The target is the copper-sensing transcriptional repressor CsoR, from the Terrabacteria group.

Target sequence: MHDHKNIIKLLKTAQGQVESVIKMTEDDRYCLDISTQINASIALLKKAQKELLVNHLNTCVLDSINAGSSEEKIEEISVLLKKLL

Starting minibinder sequence: NPRAIHALRQLIEVVKEAARNDQDAFEQAAAQLSPEQPGVVPPAERARRRRSRPRRAARHLRRMRRALRAQ

Predicted complex (target, then binder):
């Protein structure tokens, strides 16, 4: 529950950062400042993506404890790791 | 399966560390945009002057990159 709120917060902050980048570009601001703001937005999006993976992995742990089966969960995690790394 | 659960928990910690690295990258970038050091950060006038000369900064970066390659 709380992990979804944190992911949404990261995404909304990144959205605001991207909106700022658009304004900086329209105002012909210093290119290195624009680039730095872009990097900040990328970092927040990467963090949000990893938080989403953590949420999924926590679910996989709980399902393995409750169901006693982990082989299908390991394959699912392998697919996700290939996509994210 | 205790081994599978242990492996999953180890993966969680690896991903959490990578997420902390992303937070650190964000904070580093944010500090470059808004340094908060008393008496060091000039008023908007000086920051505006640097920001209004993007071609000069690009030339400096290209010169530095070329000089490093020549070594």
């Amino acid at each position: 529950m709380h992990d979804h709120k944190n992911i949404i917060k990261l995404l909304k902050t990144a959205q605001g950062q991207v909106e700022s980048v658009i304004k900086m570009t329209e105002d012909d601001r210093y290119c290195l400042d624009i680039s730095t703001q872009i990097n900040a937005s990328i970092a927040l999006l990467k963090k949000a993506q990893k938080e989403l993976l953590v949420n999924h992995l926590n679910t996989c742990v709980l399902d393995s404890i409750n169901a006693g089966s982990s082989e299908e969960k390991i394959e699912e995690i392998s697919v996700l790791l290939k996509k994210l790394l | 399966n205790p081994r599978a659960i242990h492996a999953l928990r180890q993966l969680i910690e690896v991903v959490k560390e990578a997420a902390r690295n992303d937070q650190d990258a964000f904070e580093q970038a944010a500090a470059q945009l808004s340094p908060e050091q008393p008496g060091v950060v000039p008023p908007a006038e000086r920051a505006r002057r640097r920001r209004s000369r993007p071609r000069r900064a690009a030339r400096h970066l290209r010169r530095m990159r070329r000089a490093l390659r020549a070594q």

All structures and binding outcomes here are computed predictions of the interface, and none rests on an experiment.

## Design 1: A25E

Ala25, in the binder's first helix, only grazes the target's Ala43, and A25E puts a longer, acidic side chain there. In this variant, the predicted bond with the target is about as strong as in the starting design. The pose shifts, with binder Leu8 reaching target Ile74 and binder Arg9 leaving target Val61, but Glu25 still only grazes Ala43. The position probably lies too near the rim to matter much. The starting sequence remains the working design.

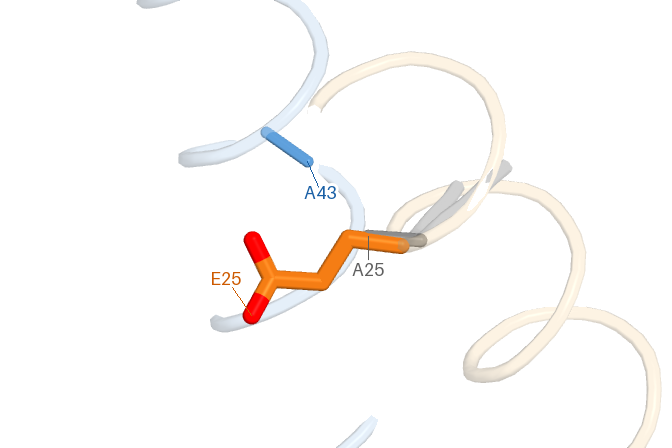
A25E beside target Ala43, with the old side chain in gray, the new one in orange and the target in blue. The close-ups each come from a single predicted structure, whose polar contacts are dashed; only those that persist from model to model count as bonds in the text.

## Design 2: D22V

The binder's Asp22, also in the first helix, lies against the target's Lys46, Lys47 and Lys50 and forms a salt bridge with Lys50. Exchanging it for valine seems to diminish predicted affinity sharply. The variant cannot be placed reliably on the target, probably because a hydrocarbon side chain offers nothing to balance this cluster of positive charges. Asp22 stays.

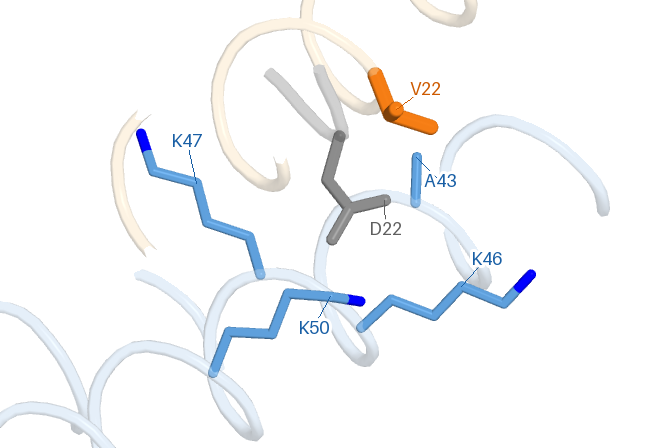
D22V, overlaid on the earlier pose, with target Ala43, Lys46, Lys47 and Lys50.

## Design 3: F26W

One turn further along, F26W enlarges the aromatic ring that rests on the target's Ala40 and Leu44. The mutation severely compromises predicted affinity, and no dependable binding mode emerges. Tryptophan keeps the aromatic character, so the likely difficulty is fitting its fused rings where a phenyl ring sits against the target helix. The working design keeps Phe26.

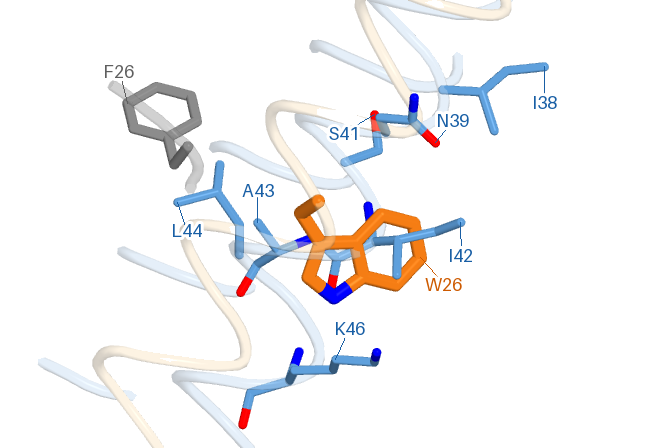
F26W, superimposed on the earlier pose, with target residues including Asn39, Ala43 and Leu44.

## Design 4: R9W

Arg9, early in the binder's first helix, leans on the target's Val61, and R9W trades it for a rigid aromatic group. In this variant, the modelled bond with the target is weaker than in the working design, and the binder's placement is uncertain. A hydrophobic neighbor might be expected to welcome tryptophan, and the contacts do not explain why it fares worse. The mutation is dropped.

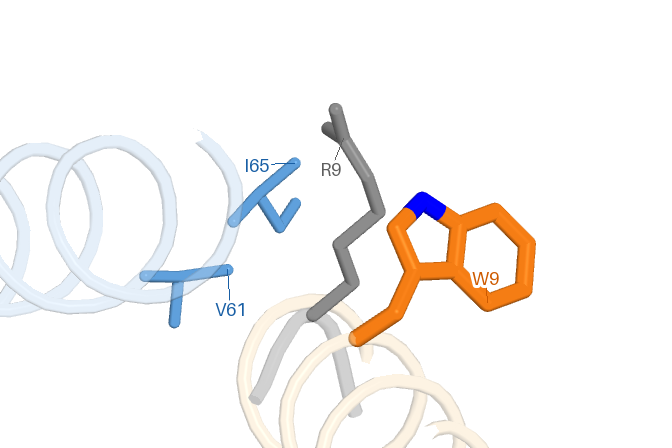
R9W with target Val61 and Ile65.

## Design 5: L11I

Leu11 of the first helix meets the target's Leu81, and L11I moves its branch point closer to the backbone. The change seems to leave predicted affinity intact. In a shifted pose, Ile11 touches both Ile77 and Leu81 of the target, which suggests that this nonpolar patch accepts either shape of a similarly sized side chain. With no clear gain, the working design retains leucine.

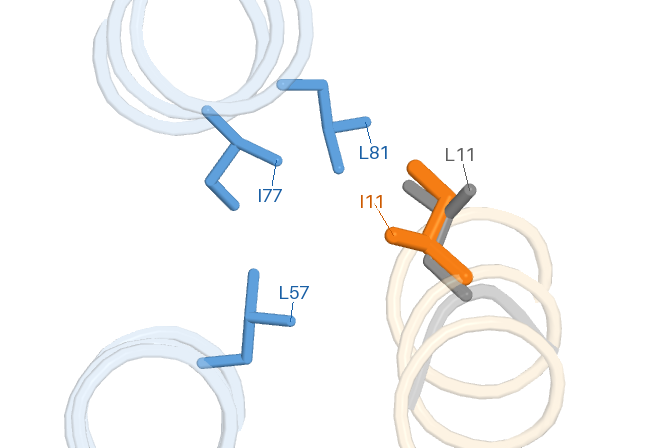
L11I among target Leu57, Ile77 and Leu81.

## Design 6: I12T

The neighboring binder residue, Ile12, sits against the target's Leu57 and Asn58, and I12T makes it smaller and more polar. The mutation spares predicted affinity. The binder shifts, and Thr12 only brushes target Val54, Leu57 and Asn58. Since loosening these contacts costs so little, tight packing here is probably dispensable. The working design is unchanged.

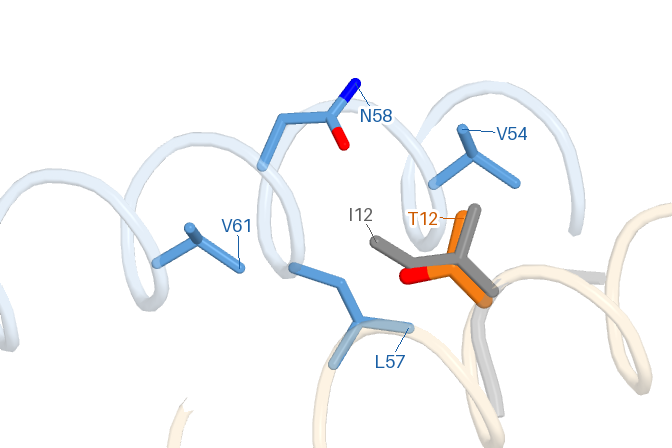
I12T with target Val54, Leu57, Asn58 and Val61.

## Design 7: A19Y

A19Y places a large phenolic ring in the first helix, where the methyl group of Ala19 touches the target's Lys50. In this variant, the computed bond with the target is far weaker than in the working design. No convincing complex forms in the model. The helices may run too close together here to admit a tyrosine, and alanine is kept.

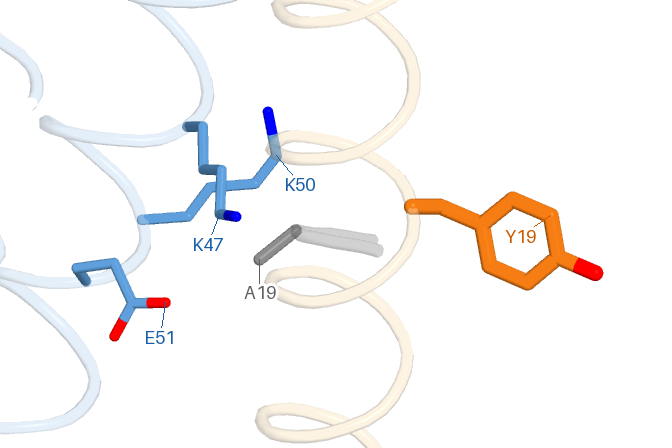
A19Y, laid onto the earlier pose, with target Lys47, Lys50 and Glu51.

## Design 8: A29N

Near the end of the first helix, Ala29 contacts the target's Ala40, and A29N gives it a short amide side chain. This seems to enhance predicted affinity. The pose adjusts so that Asn29 lies against target Thr36, Asn39 and Ala40, while its backbone hydrogen-bonds to target Gln37. Asparagine plausibly suits this partly polar surface and covers more of it than a methyl group can. A29N enters the working design.

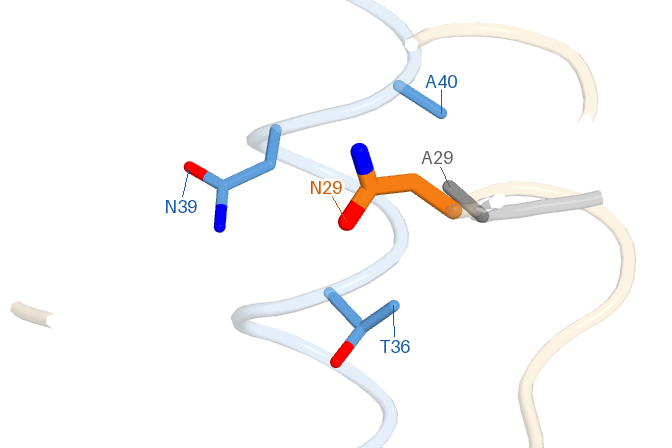
A29N with target Thr36, Asn39 and Ala40.

## Design 9: F26I

F26I replaces the binder's phenyl ring over target Ala40 and Leu44 with a smaller, branched aliphatic group. The mutation badly compromises modelled affinity. Ile26 still reaches Leu44 and picks up target Ala43, but loses Ala40. Taken with the tryptophan result, this suggests that the site depends on the particular size and flat shape of phenylalanine, which stays.

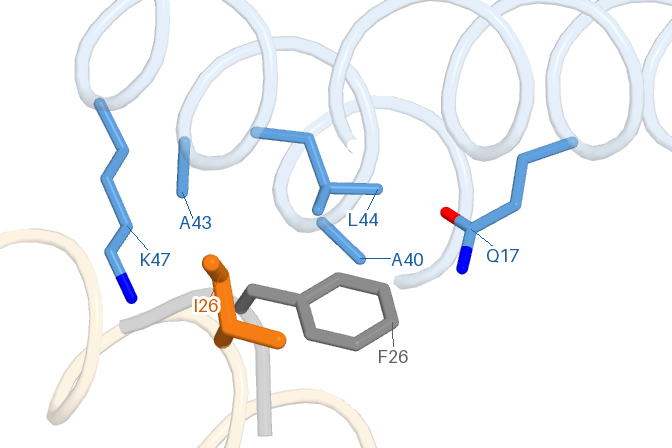
F26I with target Gln17, Ala40, Ala43, Leu44 and Lys47.

## Design 10: N29V

The binder's Asn29 touches target Thr36, Asn39 and Ala40 and bonds through its backbone to Gln37, and N29V substitutes a nonpolar residue of similar size. In this variant, the predicted bond with the target is far weaker than in the working design, and the docking is unresolved. Valine branches next to the backbone and lacks the amide, so it may crowd a partly polar spot that accommodates alanine and favors asparagine. Asn29 is retained.

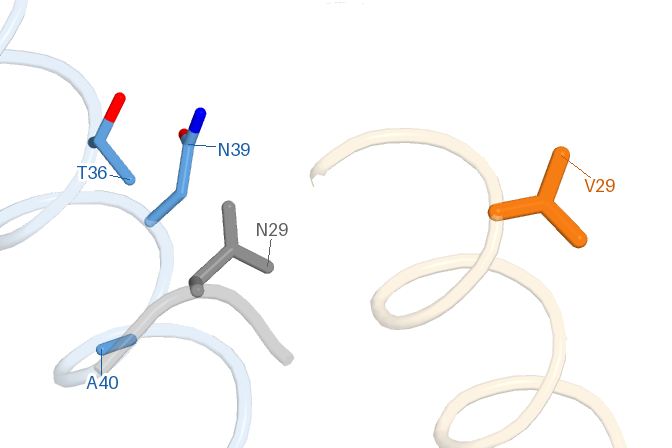
N29V, overlaid on the earlier pose, with target Thr36, Asn39 and Ala40.

## Design 11: N1Q

Asn1, in the loop at the binder's amino terminus, has no consistent partner on the target. Lengthening it to glutamine seems to leave computed affinity intact. The pose shifts and Gln1 just reaches the target's Ser69, but a glancing contact from a chain end is probably worth little. The mutation is not carried forward.

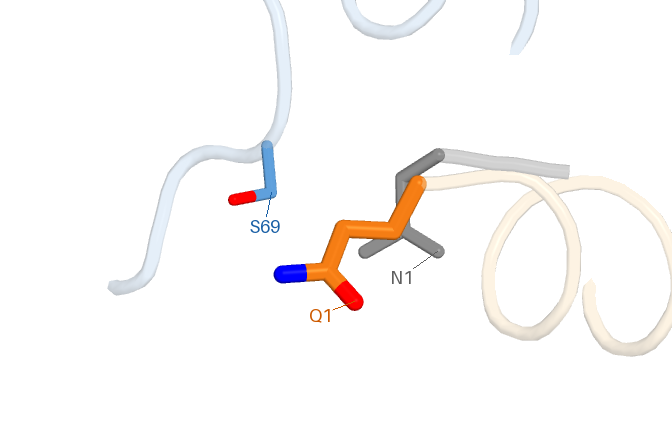
N1Q near target Ser69.

## Design 12: A19M

A19M returns to the first-helix alanine beside the target's Lys50, this time with a flexible, unbranched side chain. The mutation heavily compromises predicted affinity and leaves the binder without a well-defined position. As both methionine and tyrosine fare poorly, lack of room is the simplest reading. Ala19 stays.

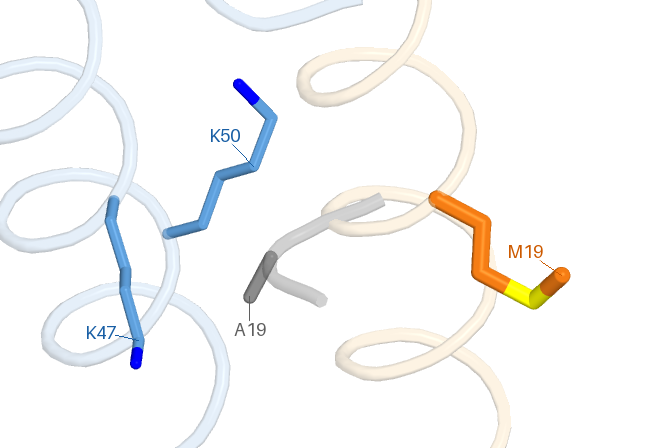
A19M, superimposed on the earlier pose, with target Lys47 and Lys50.

## Design 13: R53V

Arg53 belongs to the binder's second helix and makes no lasting contact with the target, and R53V makes it short and nonpolar. In this variant, the modelled bond with the target is stronger than in the working design. Val53 settles against the target's Leu85 and the pose shifts. Binder Leu61 now meets target Ser78 and Leu81, and binder Leu8 gains target Leu57, although binder Arg9 leaves target Val61. Giving Leu85 a hydrophobic partner probably helps draw the second helix into the interface. R53V joins A29N in the working design.

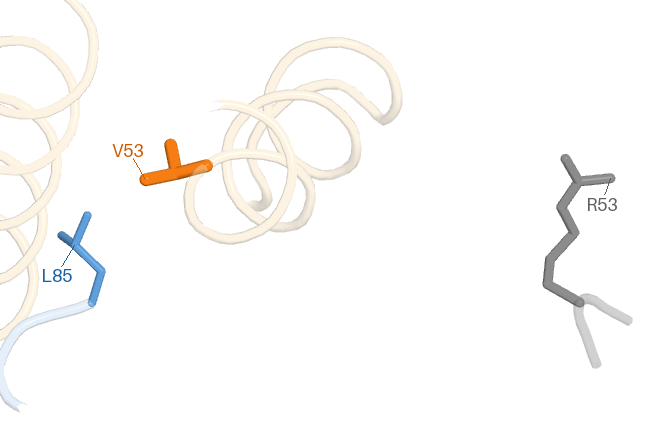
R53V beside target Leu85, with the old binder laid onto the new pose.

## Design 14: L11G

The binder's Leu11 now contacts the target's Leu57 and Leu81, and L11G removes its side chain altogether. This seems to diminish predicted affinity greatly. Gly11 scarcely reaches either leucine, and the binder repositions. Its Ala4, Leu8 and Leu33 gain target Ile74, Ile77 and Thr36, respectively, but its Leu8 loses Leu57, its Val53 loses Leu85, and its Asn29 loses the hydrogen bond to Gln37. Since isoleucine is tolerated, the position likely needs nonpolar bulk, and glycine may also destabilize the helix. Leu11 is kept.

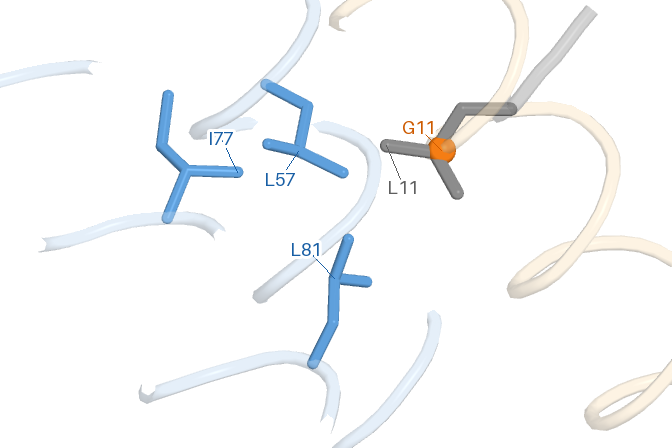
L11G among target Leu57, Ile77 and Leu81.

## Design 15: A18I

Ala18, midway along the first helix, lies against the target's Lys50, and A18I adds branched hydrophobic bulk. The mutation severely compromises computed affinity, with no trustworthy pose to inspect. As at binder position 19, there may be space beside Lys50 for only a small residue. The working design keeps alanine.

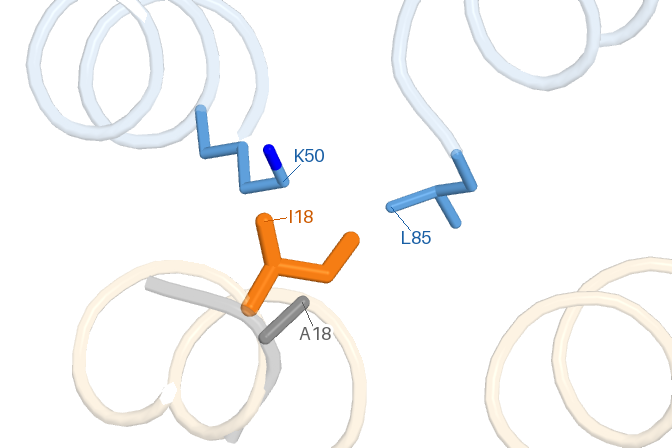
A18I, laid onto the earlier pose, with target Lys50 and Leu85.

## Design 16: P54R

Pro54, in the second helix, makes only slight contact with the target's Leu85, and P54R replaces it with a long, basic residue. In this variant, the predicted bond with the target is far stronger than in the working design. Arg54 lies along Leu85 and hydrogen-bonds to its backbone. Binder Arg50 now bonds to that backbone too, and binder Leu61 adds target Ile74.

Leu85 ends the target chain as modelled, so its backbone oxygens are natural partners for arginine. Removing a proline, which cannot donate a helical hydrogen bond, may also steady the helix, and this one mutation cannot separate the two effects. P54R is carried forward.

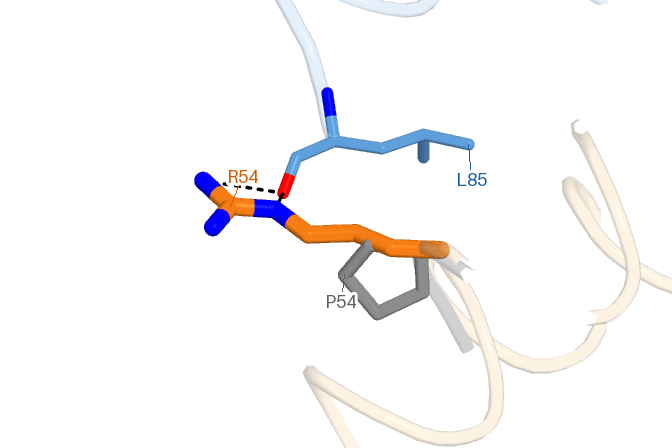
P54R with target Leu85.

## Design 17: D22W

The binder's Asp22 still sits among target Lys46, Lys47 and Lys50, with a salt bridge to Lys50 and now a hydrogen bond to the backbone of Lys47. Replacing it with tryptophan seems to diminish predicted affinity drastically, and the model settles on no clear arrangement. Both a small and a large uncharged replacement fare badly, which points to the lost carboxylate as the likely cause. Asp22 stays.

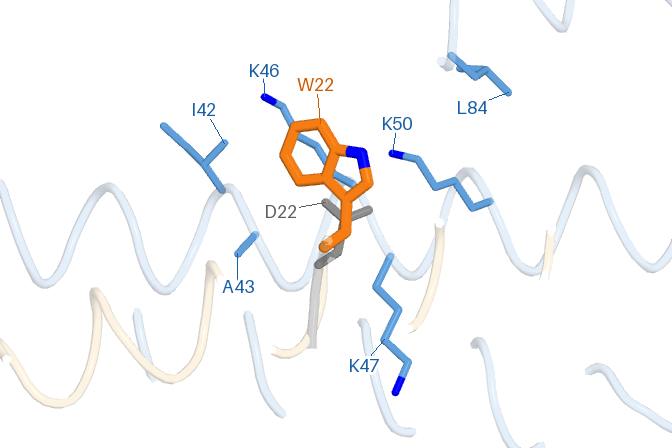
D22W, overlaid on the earlier pose, with target residues including Lys46, Lys47 and Lys50.

## The final design

The best design overall is design 16, A29N/R53V/P54R. Its interface is modelled with confidence, and it is predicted to bind far better than the start.

Final sequence: NPRAIHALRQLIEVVKEAARNDQDAFEQNAAQLSPEQPGVVPPAERARRRRSVRRRAARHLRRMRRALRAQ

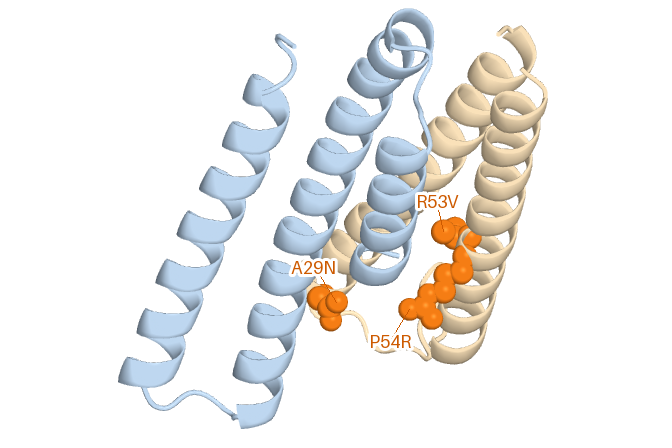
The whole final complex, with the target in pale blue, the binder in pale orange and the A29N/R53V/P54R side chains as orange spheres.

## What this target wants from a binder

The predictions favor a first helix whose chemistry follows the target surface. At one end, binder Leu8, Leu11 and Val15 cover a nonpolar stretch that includes target Leu53, Val54, Leu57, Val61 and Leu81, with leucine or isoleucine serving at position 11. In the middle, binder Asp22 answers the target's lysine cluster and Gln23 hydrogen-bonds to target Lys47, while positions 18 and 19 do best as alanine. At the other end, the models prefer phenylalanine at 26, over target Ala40 and Leu44, and asparagine at 29, against target Thr36 and Asn39.

They also favor a second helix that engages the target's carboxyl end, with a compact hydrophobic residue at 53 and arginines at 50 and 54 around target Leu85. Binder Leu61, Met64, Arg65 and Leu68 extend that contact to target Ile74, though none of these is varied here.

The mutations tried at binder positions 1, 12 and 25 make little predicted difference. The changes to avoid, by these predictions, are hydrophobic replacements for Asp22, added bulk at 18 or 19, tryptophan or isoleucine at 26, valine at 29, glycine at 11 and, less severely, tryptophan at 9.